Designing an antibody Fv against an archaeal 16S rRNA aminocarboxypropyltransferase

The target is 16S rRNA aminocarboxypropyltransferase from Archaea, or possibly one domain of it: MKLYAYRVGEDDPKKCTSMVLKRHGLLLILRRMSEIPKRSLVLNPESVTLLMPSDRVFAERYGLTVIDSSWKRSNRIFHVIKRGLHRKLPPLVAVNPINYGRIGFLSSAEALAAALYILGYPSEAEELLSKFKWGPNFLKVNRNALEEYRSSF

The starting Fv has a heavy chain (HC) and a light chain (LC), each numbered sequentially: VH: QVQLVQSGAEVKKPGSSVKVSCKASGYETTSGAFSWVRQAPGQGLEYLGYILTLLGLANYNEKFKGRVTITADKSTSTAYMELSSLRSEDTAVYYCARKYKEKKDSPKFLVWGQGTMVTVSS VL: DVVMTQSPLSLPVTLGQPASISCRSSQSFSQSNGEQNLNWFQQRPGQSPRRLIYKASKLDSGVPDRFSGSGSGTDFTLKISRVEAEDVGVYYCMQTFQFQPTFGQGTKLEIK

Structure prediction before any mutation:
């Protein structure tokens, strides 16, 4: 499955989880909004549509995109991006060092891993998270909730 | 062995609230959402909403204009449906339902509660 | 909201004969992933509903194989190959494509 991150802003690339994944060859960085594949799944916390296991077909064919914004107004960027099929993740517990224990404040790596898990790719989610010392804990904390979500739909 | 047991029948006045419980017993390891459905006398089935207990994620039929609240207690495997600002047309049997799956590739089961009659009259 | 429309609303059938119930949605399901999250339920007189079919065509556990489901997009069908006396009741379709499930009006199956 192709993974993309649309990076907005000029943050230090060594601090973002999407750049770590790029360096491991696990995703492609998009610089322009027009580069987001038209039919990719776009993870957007402002979407009214939840990501469903049945969305797997779109992700397999067109890819999965996360929006990696470093700007104060990152919520505003989600309102202007029109490309792709926008989906919201269910409320999951962050384990990244910045937002540890907070519900819904996922890093890009956690968001992609949660999406992969929901779409039926738990091994790929584990591989992606393995690139971070804290990463394996994400599924340890959230696995039962993710399994409940998958079995409900 | 899997059962959903609902609270008993209730008679309510217009404008009041009702809270119906649905306790699950039996196999729990991969169970799905608790769903709530009602059926007015002589009428069809009407979906109210559901809750995913581990996520705390609830979803409601918008026809109720925020009058319905669905909650759950993980420790007791019990879901609750509360309907407020009751009207006479809310008189119905209220059902809970839950999906079970024993194994990854097993057939899915959908289990229903026995129903709870709620009568709204002055 | 997705409106589910069943036909017929009343279905008198002779024992041993086939029966067919139609369900149409106001919105096409082809946009989600090709999977058809449509369910069929049976409610016998005085009983709680029972699911017969899920994902348009898959039999639920313990459901006799004389029941079958088909369809895609906006049009779905429940078939009973040979109606038995125990099949009397009301049949409902239900969609679950967005977390806003909706039921059809119901089809009352009766023996002539």
């Amino acid at each position: 499955m192709k993974l993309y991150a649309y990076r907005v802003g000029e943050d230090d690339p060594k601090k973002c989880t999407s750049m770590v994944l790029k360096r491991h060859g696990l995703l492609l960085i998009l610089r322009r909004m027009s580069e987001i594949p038209k039919r990719s799944l776009v993870l957007n916390p402002e979407s009214v549509t939840l990501l469903m296991p049945s969305d797997r077909v779109f992700a397999e064919r067109y890819g999965l995109t996360v929006i990696d914004s470093s700007w104060k107004r990152s919520n505003r960027i989600f309102h202007v991006i029109k490309r792709g099929l926008h989906r919201k993740l269910p409320p999951l517990v962050a384990v990244n060092p910045i937002n540890y224990g907070r519900i819904g404040f996922l890093s890009s790596a956690e968001a992609l891993a949660a999406a992969l898990y929901i779409l039926g790719y738990p091994s790929e989610a584990e591989e992606l998270l393995s690139k971070f010392k804290w990463g394996p804990n994400f599924l340890k904390v959230n696995r039962n909730a993710l399994e409940e979500y998958r079995s409900s739909f | 062995q899997v059962q959903l047991v609902q609270s008993g029948a209730e008679v309510k006045k217009p404008g009041s609230s009702v809270k119906v419980s649905c306790k699950a017993s039996g196999y729990e390891t991969t169970s799905g959402a608790f769903s709530w459905v009602r059926q007015a006398p002589g009428q069809g089935l009407e979906y109210l909403g559901y809750i995913l207990t581990l996520l705390g994620l609830a979803n409601y039929n918008e026809k109720f204009k925020g009058r319905v609240t669905i909650t759950a207690d993980k420790s007791t495997s019990t879901a609750y449906m509360e309907l407020s600002s009751l009207r006479s047309e809310d008189t119905a049997v209220y059902y809970c339902a839950r999906k079970y799956k024993e194994k990854k590739d097993s057939p899915k089961f959908l289990v229903w509660g026995q129903g709870t009659m709620v009568t709204v009259s002055s | 909201d997705v409106v589910m429309t069943q036909s017929p609303l009343s279905l008198p059938v002779t024992l041993g004969q086939p029966a067919s119930i139609s369900c149409r949605s106001s919105q096409s399901f082809s946009q989600s992933n090709g999977e058809q999250n449509l369910n069929w339920f049976q409610q016998r007189p005085g009983q709680s509903p029972r699911r017969l079919i899920y994902k348009a065509s898959k039999l639920d556990s313990g459901v006799p194989d004389r029941f079958s489901g088909s369809g895609s997009g906006t049009d779905f069908t429940l078939k009973i190959s040979r109606v038995e006396a125990e099949d009397v009741g009301v049949y409902y379709c239900m969609q679950t494509f967005q977390f806003q499930p909706t039921f059809g009006q119901g089809t009352k199956l009766e023996i002539k």

All structures and binding outcomes here are computed predictions, not laboratory measurements.

What does HC L52M do in CDR-H2, where the leucine rests against target E148, Y149 and F153? The mutant ranks higher than the starting design and becomes the incumbent, the design that receives the next swaps. Methionine keeps those contacts and adds target S152, although HC Y50 loses target F153. The longer, flexible side chain probably fits this helix end better.

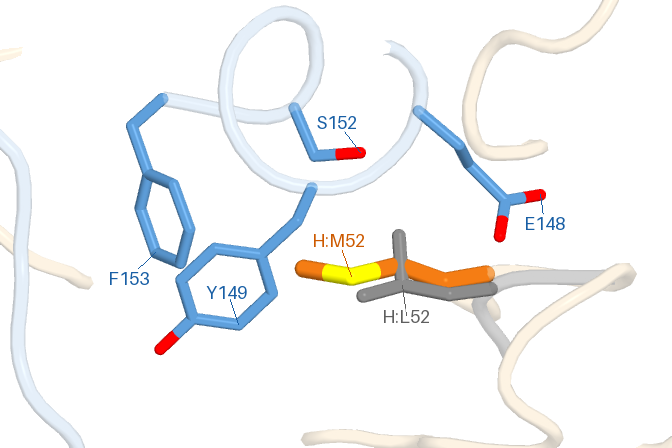
HC L52M, with the old side chain in gray, the new one in orange, and target E148, Y149, S152 and F153 in blue. In every panel, a dashed line is a polar contact in that particular model; the text counts only contacts that most of the models share.

How does HC L55I+L57F fare? HC L55 sits among target P90, P91, A145 and Y149, its backbone hydrogen-bonded to E148, while HC L57 touches target P91. The pair ranks far lower, with no reliable bound structure. Altered branching or aromatic bulk may spoil the fit.

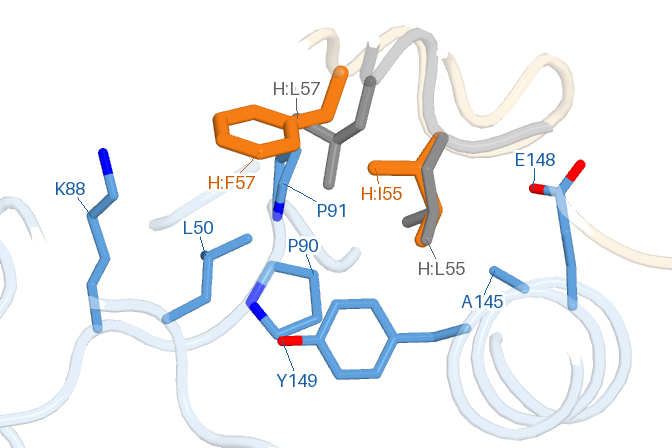
HC L55I+L57F near target P90, P91, A145 and Y149.

What follows from HC L54S, when the leucine lies against target N144, A145 and E148? The swap is predicted to diminish binding sharply. The mutant's placement is uncertain, but serine is probably too small and polar to cover this stretch of helix.

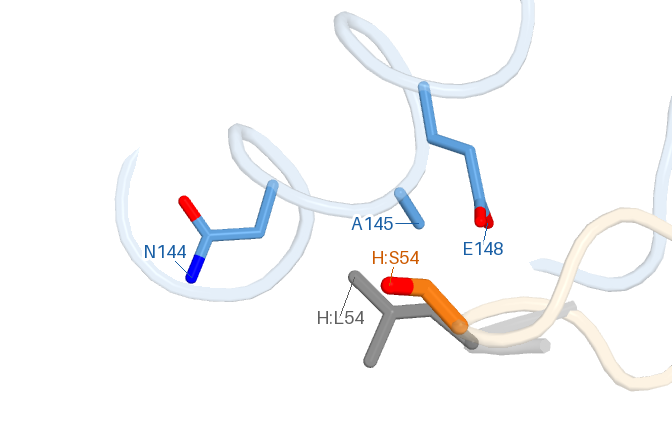
HC L54S beside target N144, A145 and E148.

What if HC L55K replaces the leucine between target P90, P91, A145 and Y149? This is computed to be highly unfavorable. No dependable pose emerges, plausibly because a charge is costly to bury in this largely nonpolar pocket.

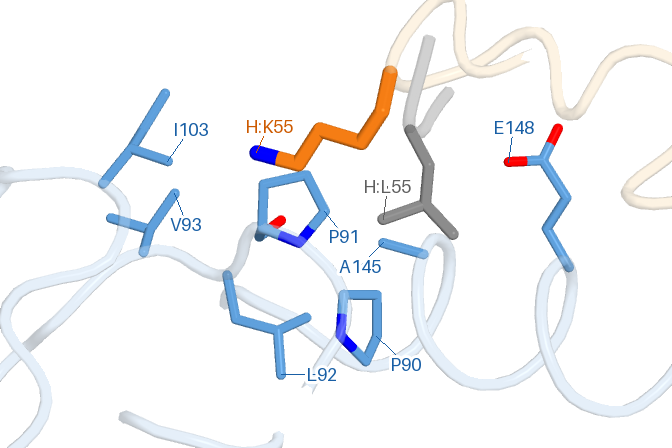
HC L55K with target P90, P91, A145 and E148.

How does HC M52H compare, given that methionine contacts target E148, Y149, S152 and F153? It ranks far below the incumbent and cannot be placed with confidence. A rigid, polar ring may fit poorly where both leucine and methionine are accommodated.

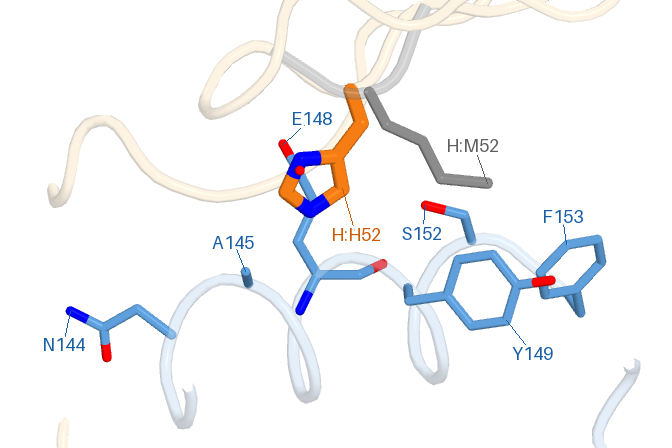
HC M52H near target E148, Y149, S152 and F153.

What comes of HC L54A+L57E with LC Q98E+F99L? HC L54 covers target N144, A145 and E148, HC L57 meets target P91, LC F99 meets target F153, and LC Q98 has no steady partner. Predicted binding falls steeply, and the bound geometry is unresolved. Lost hydrophobic surface is a likely cause, though no single swap can be blamed.

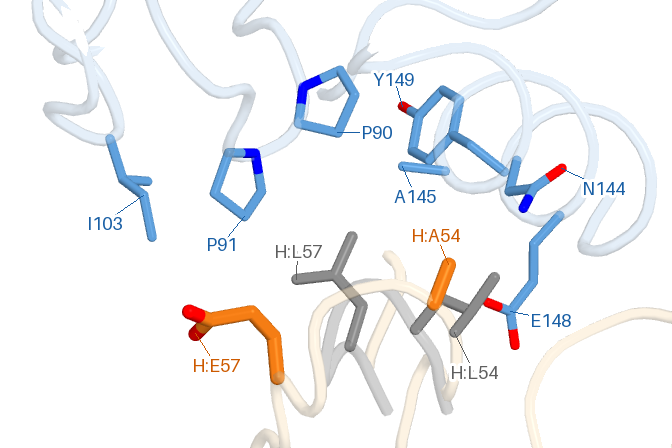
HC L54A+L57E with target P91, N144, A145 and E148.

What does HC K101R+K108H do in CDR-H3, where HC K101 has no stable contact and HC K108 leans on target S151? The pair is predicted to boost binding and is carried forward. The arginine only grazes target R150, S151 and F153, and the histidine brushes F153. The benefit may be indirect, since salt bridges appear from HC K104 to target E147 and from HC D105 to target R150.

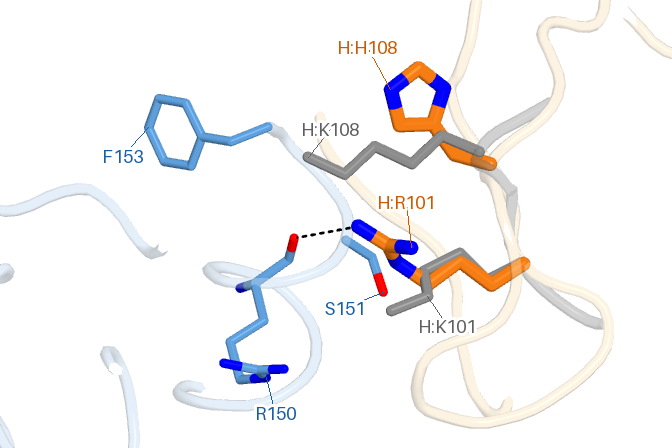
HC K101R+K108H beside target R150, S151 and F153.

Where does HC T30V+L54F+L57G+R101K rank? Beforehand, HC T30 skims target S151, HC L54 covers target N144, A145 and E148, HC L57 rests on target L50, and HC R101 grazes target R150, S151 and F153. The mutant ranks much lower. Phenylalanine keeps the leucine's contacts and valine stays peripheral, but glycine gives up target L50 and lysine lies near the like-charged target R150. The HC D105 salt bridge disappears, as does the contact of HC M52 with target S152, so both packing and charge may contribute.

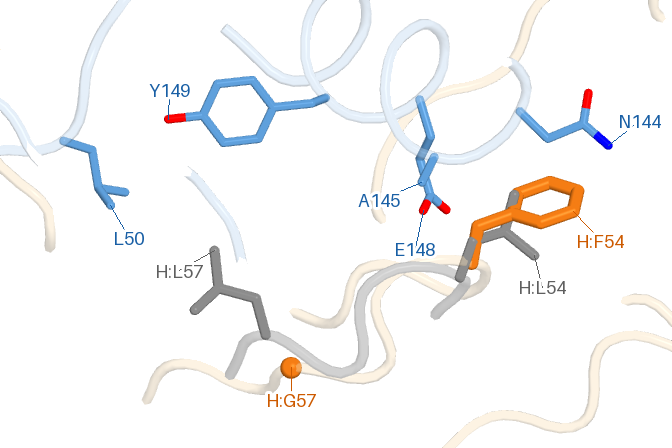
HC L54F+L57G with target L50, N144, A145 and E148.

What happens with LC S32P+N33D in CDR-L1? The serine lightly touches target F58 and R87, and the asparagine skims target S54, D55, V57 and F58. Predicted binding is essentially unchanged, so the incumbent stays. Both new residues settle against target V57, apparently without net benefit.

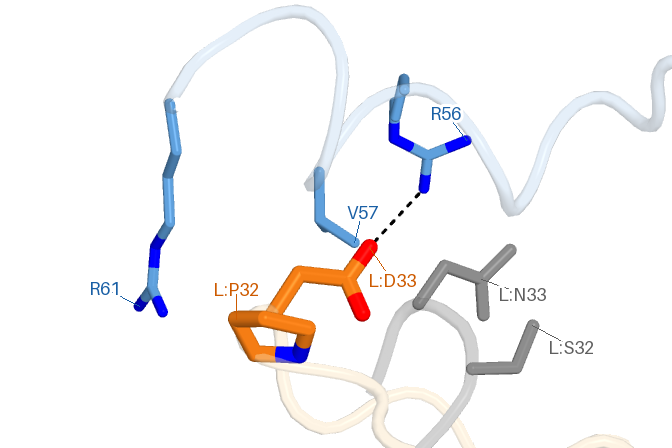
LC S32P+N33D near target R56, V57 and R61.

How does HC L54Y+K99N perform, with the leucine on target N144, A145 and E148 and the lysine on target S152? The combination is computed to be unfavorable. Tyrosine preserves the leucine's contacts and asparagine hydrogen-bonds to the backbone of target S152. However, HC K104 loses its salt bridge to target E147, which may account for the drop.

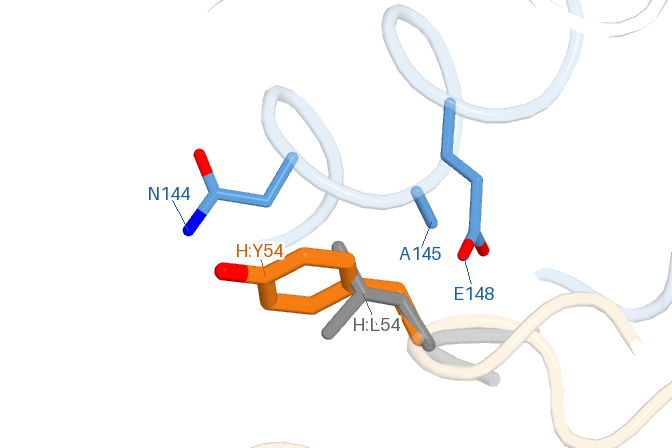
HC L54Y beside target N144, A145 and E148.

What about HC T30I+F34L+L57M with LC S32P? HC T30 brushes target S151, HC F34 has no steady contact, HC L57 rests on target L50, and LC S32 grazes target F58 and R87. This mutant ranks higher and becomes the incumbent. Methionine spans target L50, P91 and Y149, and proline lies against target S54 and F58, while the other two swaps add little contact. Hydrogen bonds also form from HC R101 to target S151 and from LC Q31 to target S54. Broader packing plausibly helps, but the credit belongs to the group.

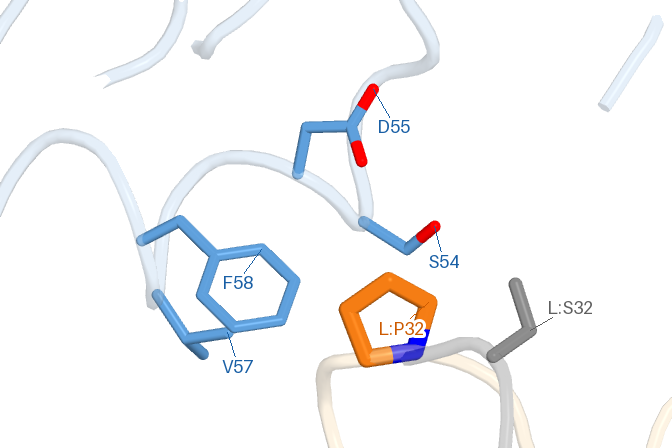
LC S32P with target S54, D55, V57 and F58.

What results from HC A33H+M52N+K104H with LC N33L? The HC A33 backbone hydrogen-bonds to target S152, HC M52 contacts target E148, Y149 and S152, HC K104 pairs with target E147, and LC N33 touches target S54 and V57. The swaps are predicted to diminish binding greatly, leaving no trustworthy pose. Crowding, reduced hydrophobic contact or a broken salt bridge could each be responsible.

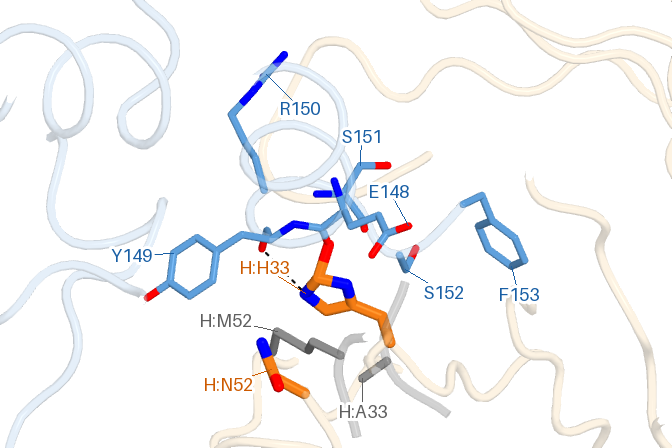
HC A33H+M52N near target E148, Y149, S152 and F153.

How does LC N33D+P101R compare, when the asparagine touches target S54 and V57 and the proline has no stable partner? It ranks lower. Arginine hydrogen-bonds to the backbone of target S152 and LC P32 gains target V57, but aspartate keeps only V57 and HC M57 loses target Y149. The lost packing may outweigh the additions.

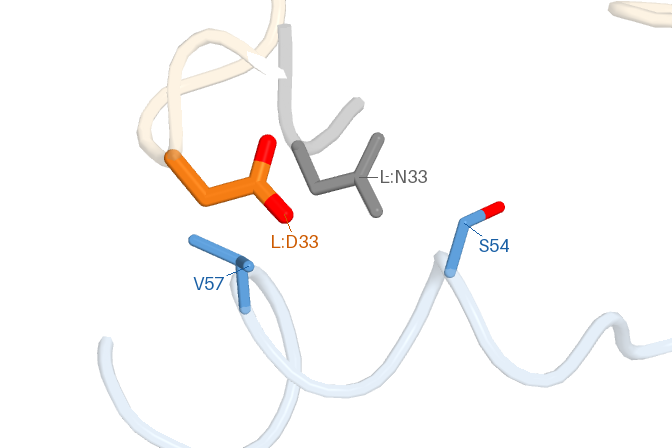
LC N33D beside target S54 and V57.

What if HC L55T accompanies LC P101R? The leucine occupies the pocket of target P90, P91, A145 and Y149, while the proline makes no steady contact. The result is computed to be strongly unfavorable. Arginine again reaches the backbone of target S152, but threonine retains only target P91. HC K104 also parts from target E147, and HC R101 no longer rests against target S151. An underfilled pocket and a loosened CDR-H3 probably both matter.

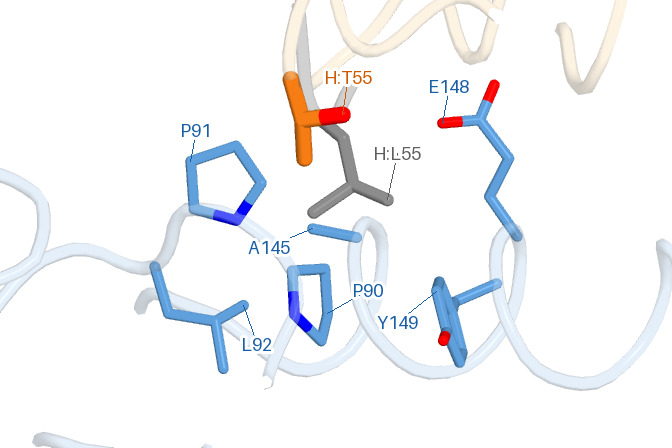
HC L55T with target P90, P91, A145 and Y149.

What is the effect of HC S31N+G32E with LC N33T+F99V? Both HC residues skim target E148 and S151, the glycine also reaching S152, while LC N33 touches target S54 and V57 and LC F99 meets target L50. The mutant ranks far lower. The new HC residues still make only glancing contacts, and valine meets target L50, M52 and F153, but threonine has no steady partner. HC K99 lets go of target S152 and HC R101 loses its packing against target S151, suggesting a weaker hold on the helix end.

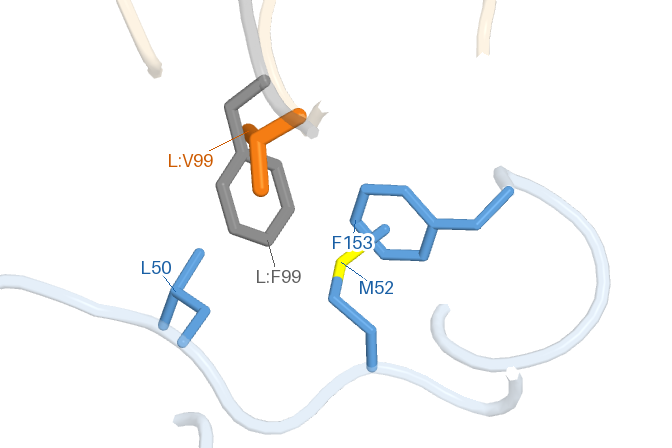
LC F99V near target L50, M52 and F153.

What does HC L55T do alone, replacing the leucine that contacts target P90, P91, A145 and Y149 and bonds through its backbone to E148? It is predicted to diminish binding. Threonine touches only target P91, the hydrogen bond is gone, and HC M52 loses target E148 and S152. Threonine seems too short and polar for the pocket, and the larger drop alongside LC P101R suggests that the arginine adds a cost there.

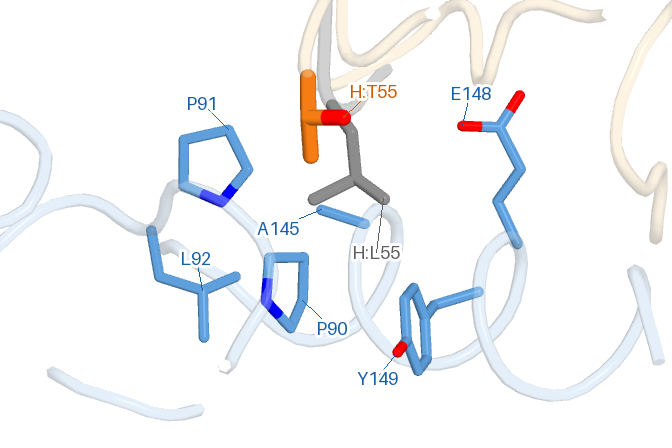
HC L55T among target P90, P91, A145, E148 and Y149.

The best design overall carries HC T30I+F34L+L52M+L57M+K101R+K108H and LC S32P, ranks far higher than the start, and has a confidently predicted interface: VH: QVQLVQSGAEVKKPGSSVKVSCKASGYETISGALSWVRQAPGQGLEYLGYIMTLLGMANYNEKFKGRVTITADKSTSTAYMELSSLRSEDTAVYYCARKYREKKDSPHFLVWGQGTMVTVSS VL: DVVMTQSPLSLPVTLGQPASISCRSSQSFSQPNGEQNLNWFQQRPGQSPRRLIYKASKLDSGVPDRFSGSGSGTDFTLKISRVEAEDVGVYYCMQTFQFQPTFGQGTKLEIK

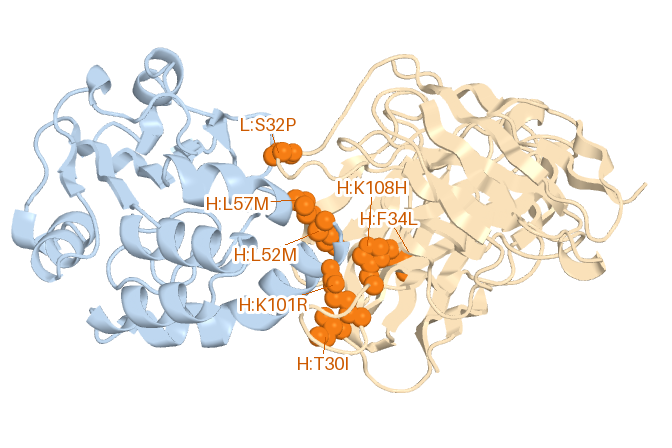
The whole final complex, with the target in pale blue, the binder in pale orange, and side chains that differ from the start as orange spheres.

Against this target, the predictions favor a hydrophobic CDR-H2 laid across the target's N144 to S152 helix and P90/P91 loop. They prefer leucine at HC 54 and 55 and methionine at HC 52, with HC T53 hydrogen-bonding to target E148. Methionine at HC 57 and proline at LC 32 extend the packing, although they rank higher only as part of a group.

Around that core, the favored design has salt bridges from HC K104 and D105 to target E147 and R150, and hydrogen bonds from HC A33 and K99 to target S152 and from HC R101 to target S151. LC Q31, P32 and N33 cover target S54, V57 and F58, while LC F99 meets target L50. The predictions argue against serine at HC 54, lysine or threonine at HC 55, histidine at HC 52, and combinations that gain a hydrogen bond at the expense of existing packing or salt bridges.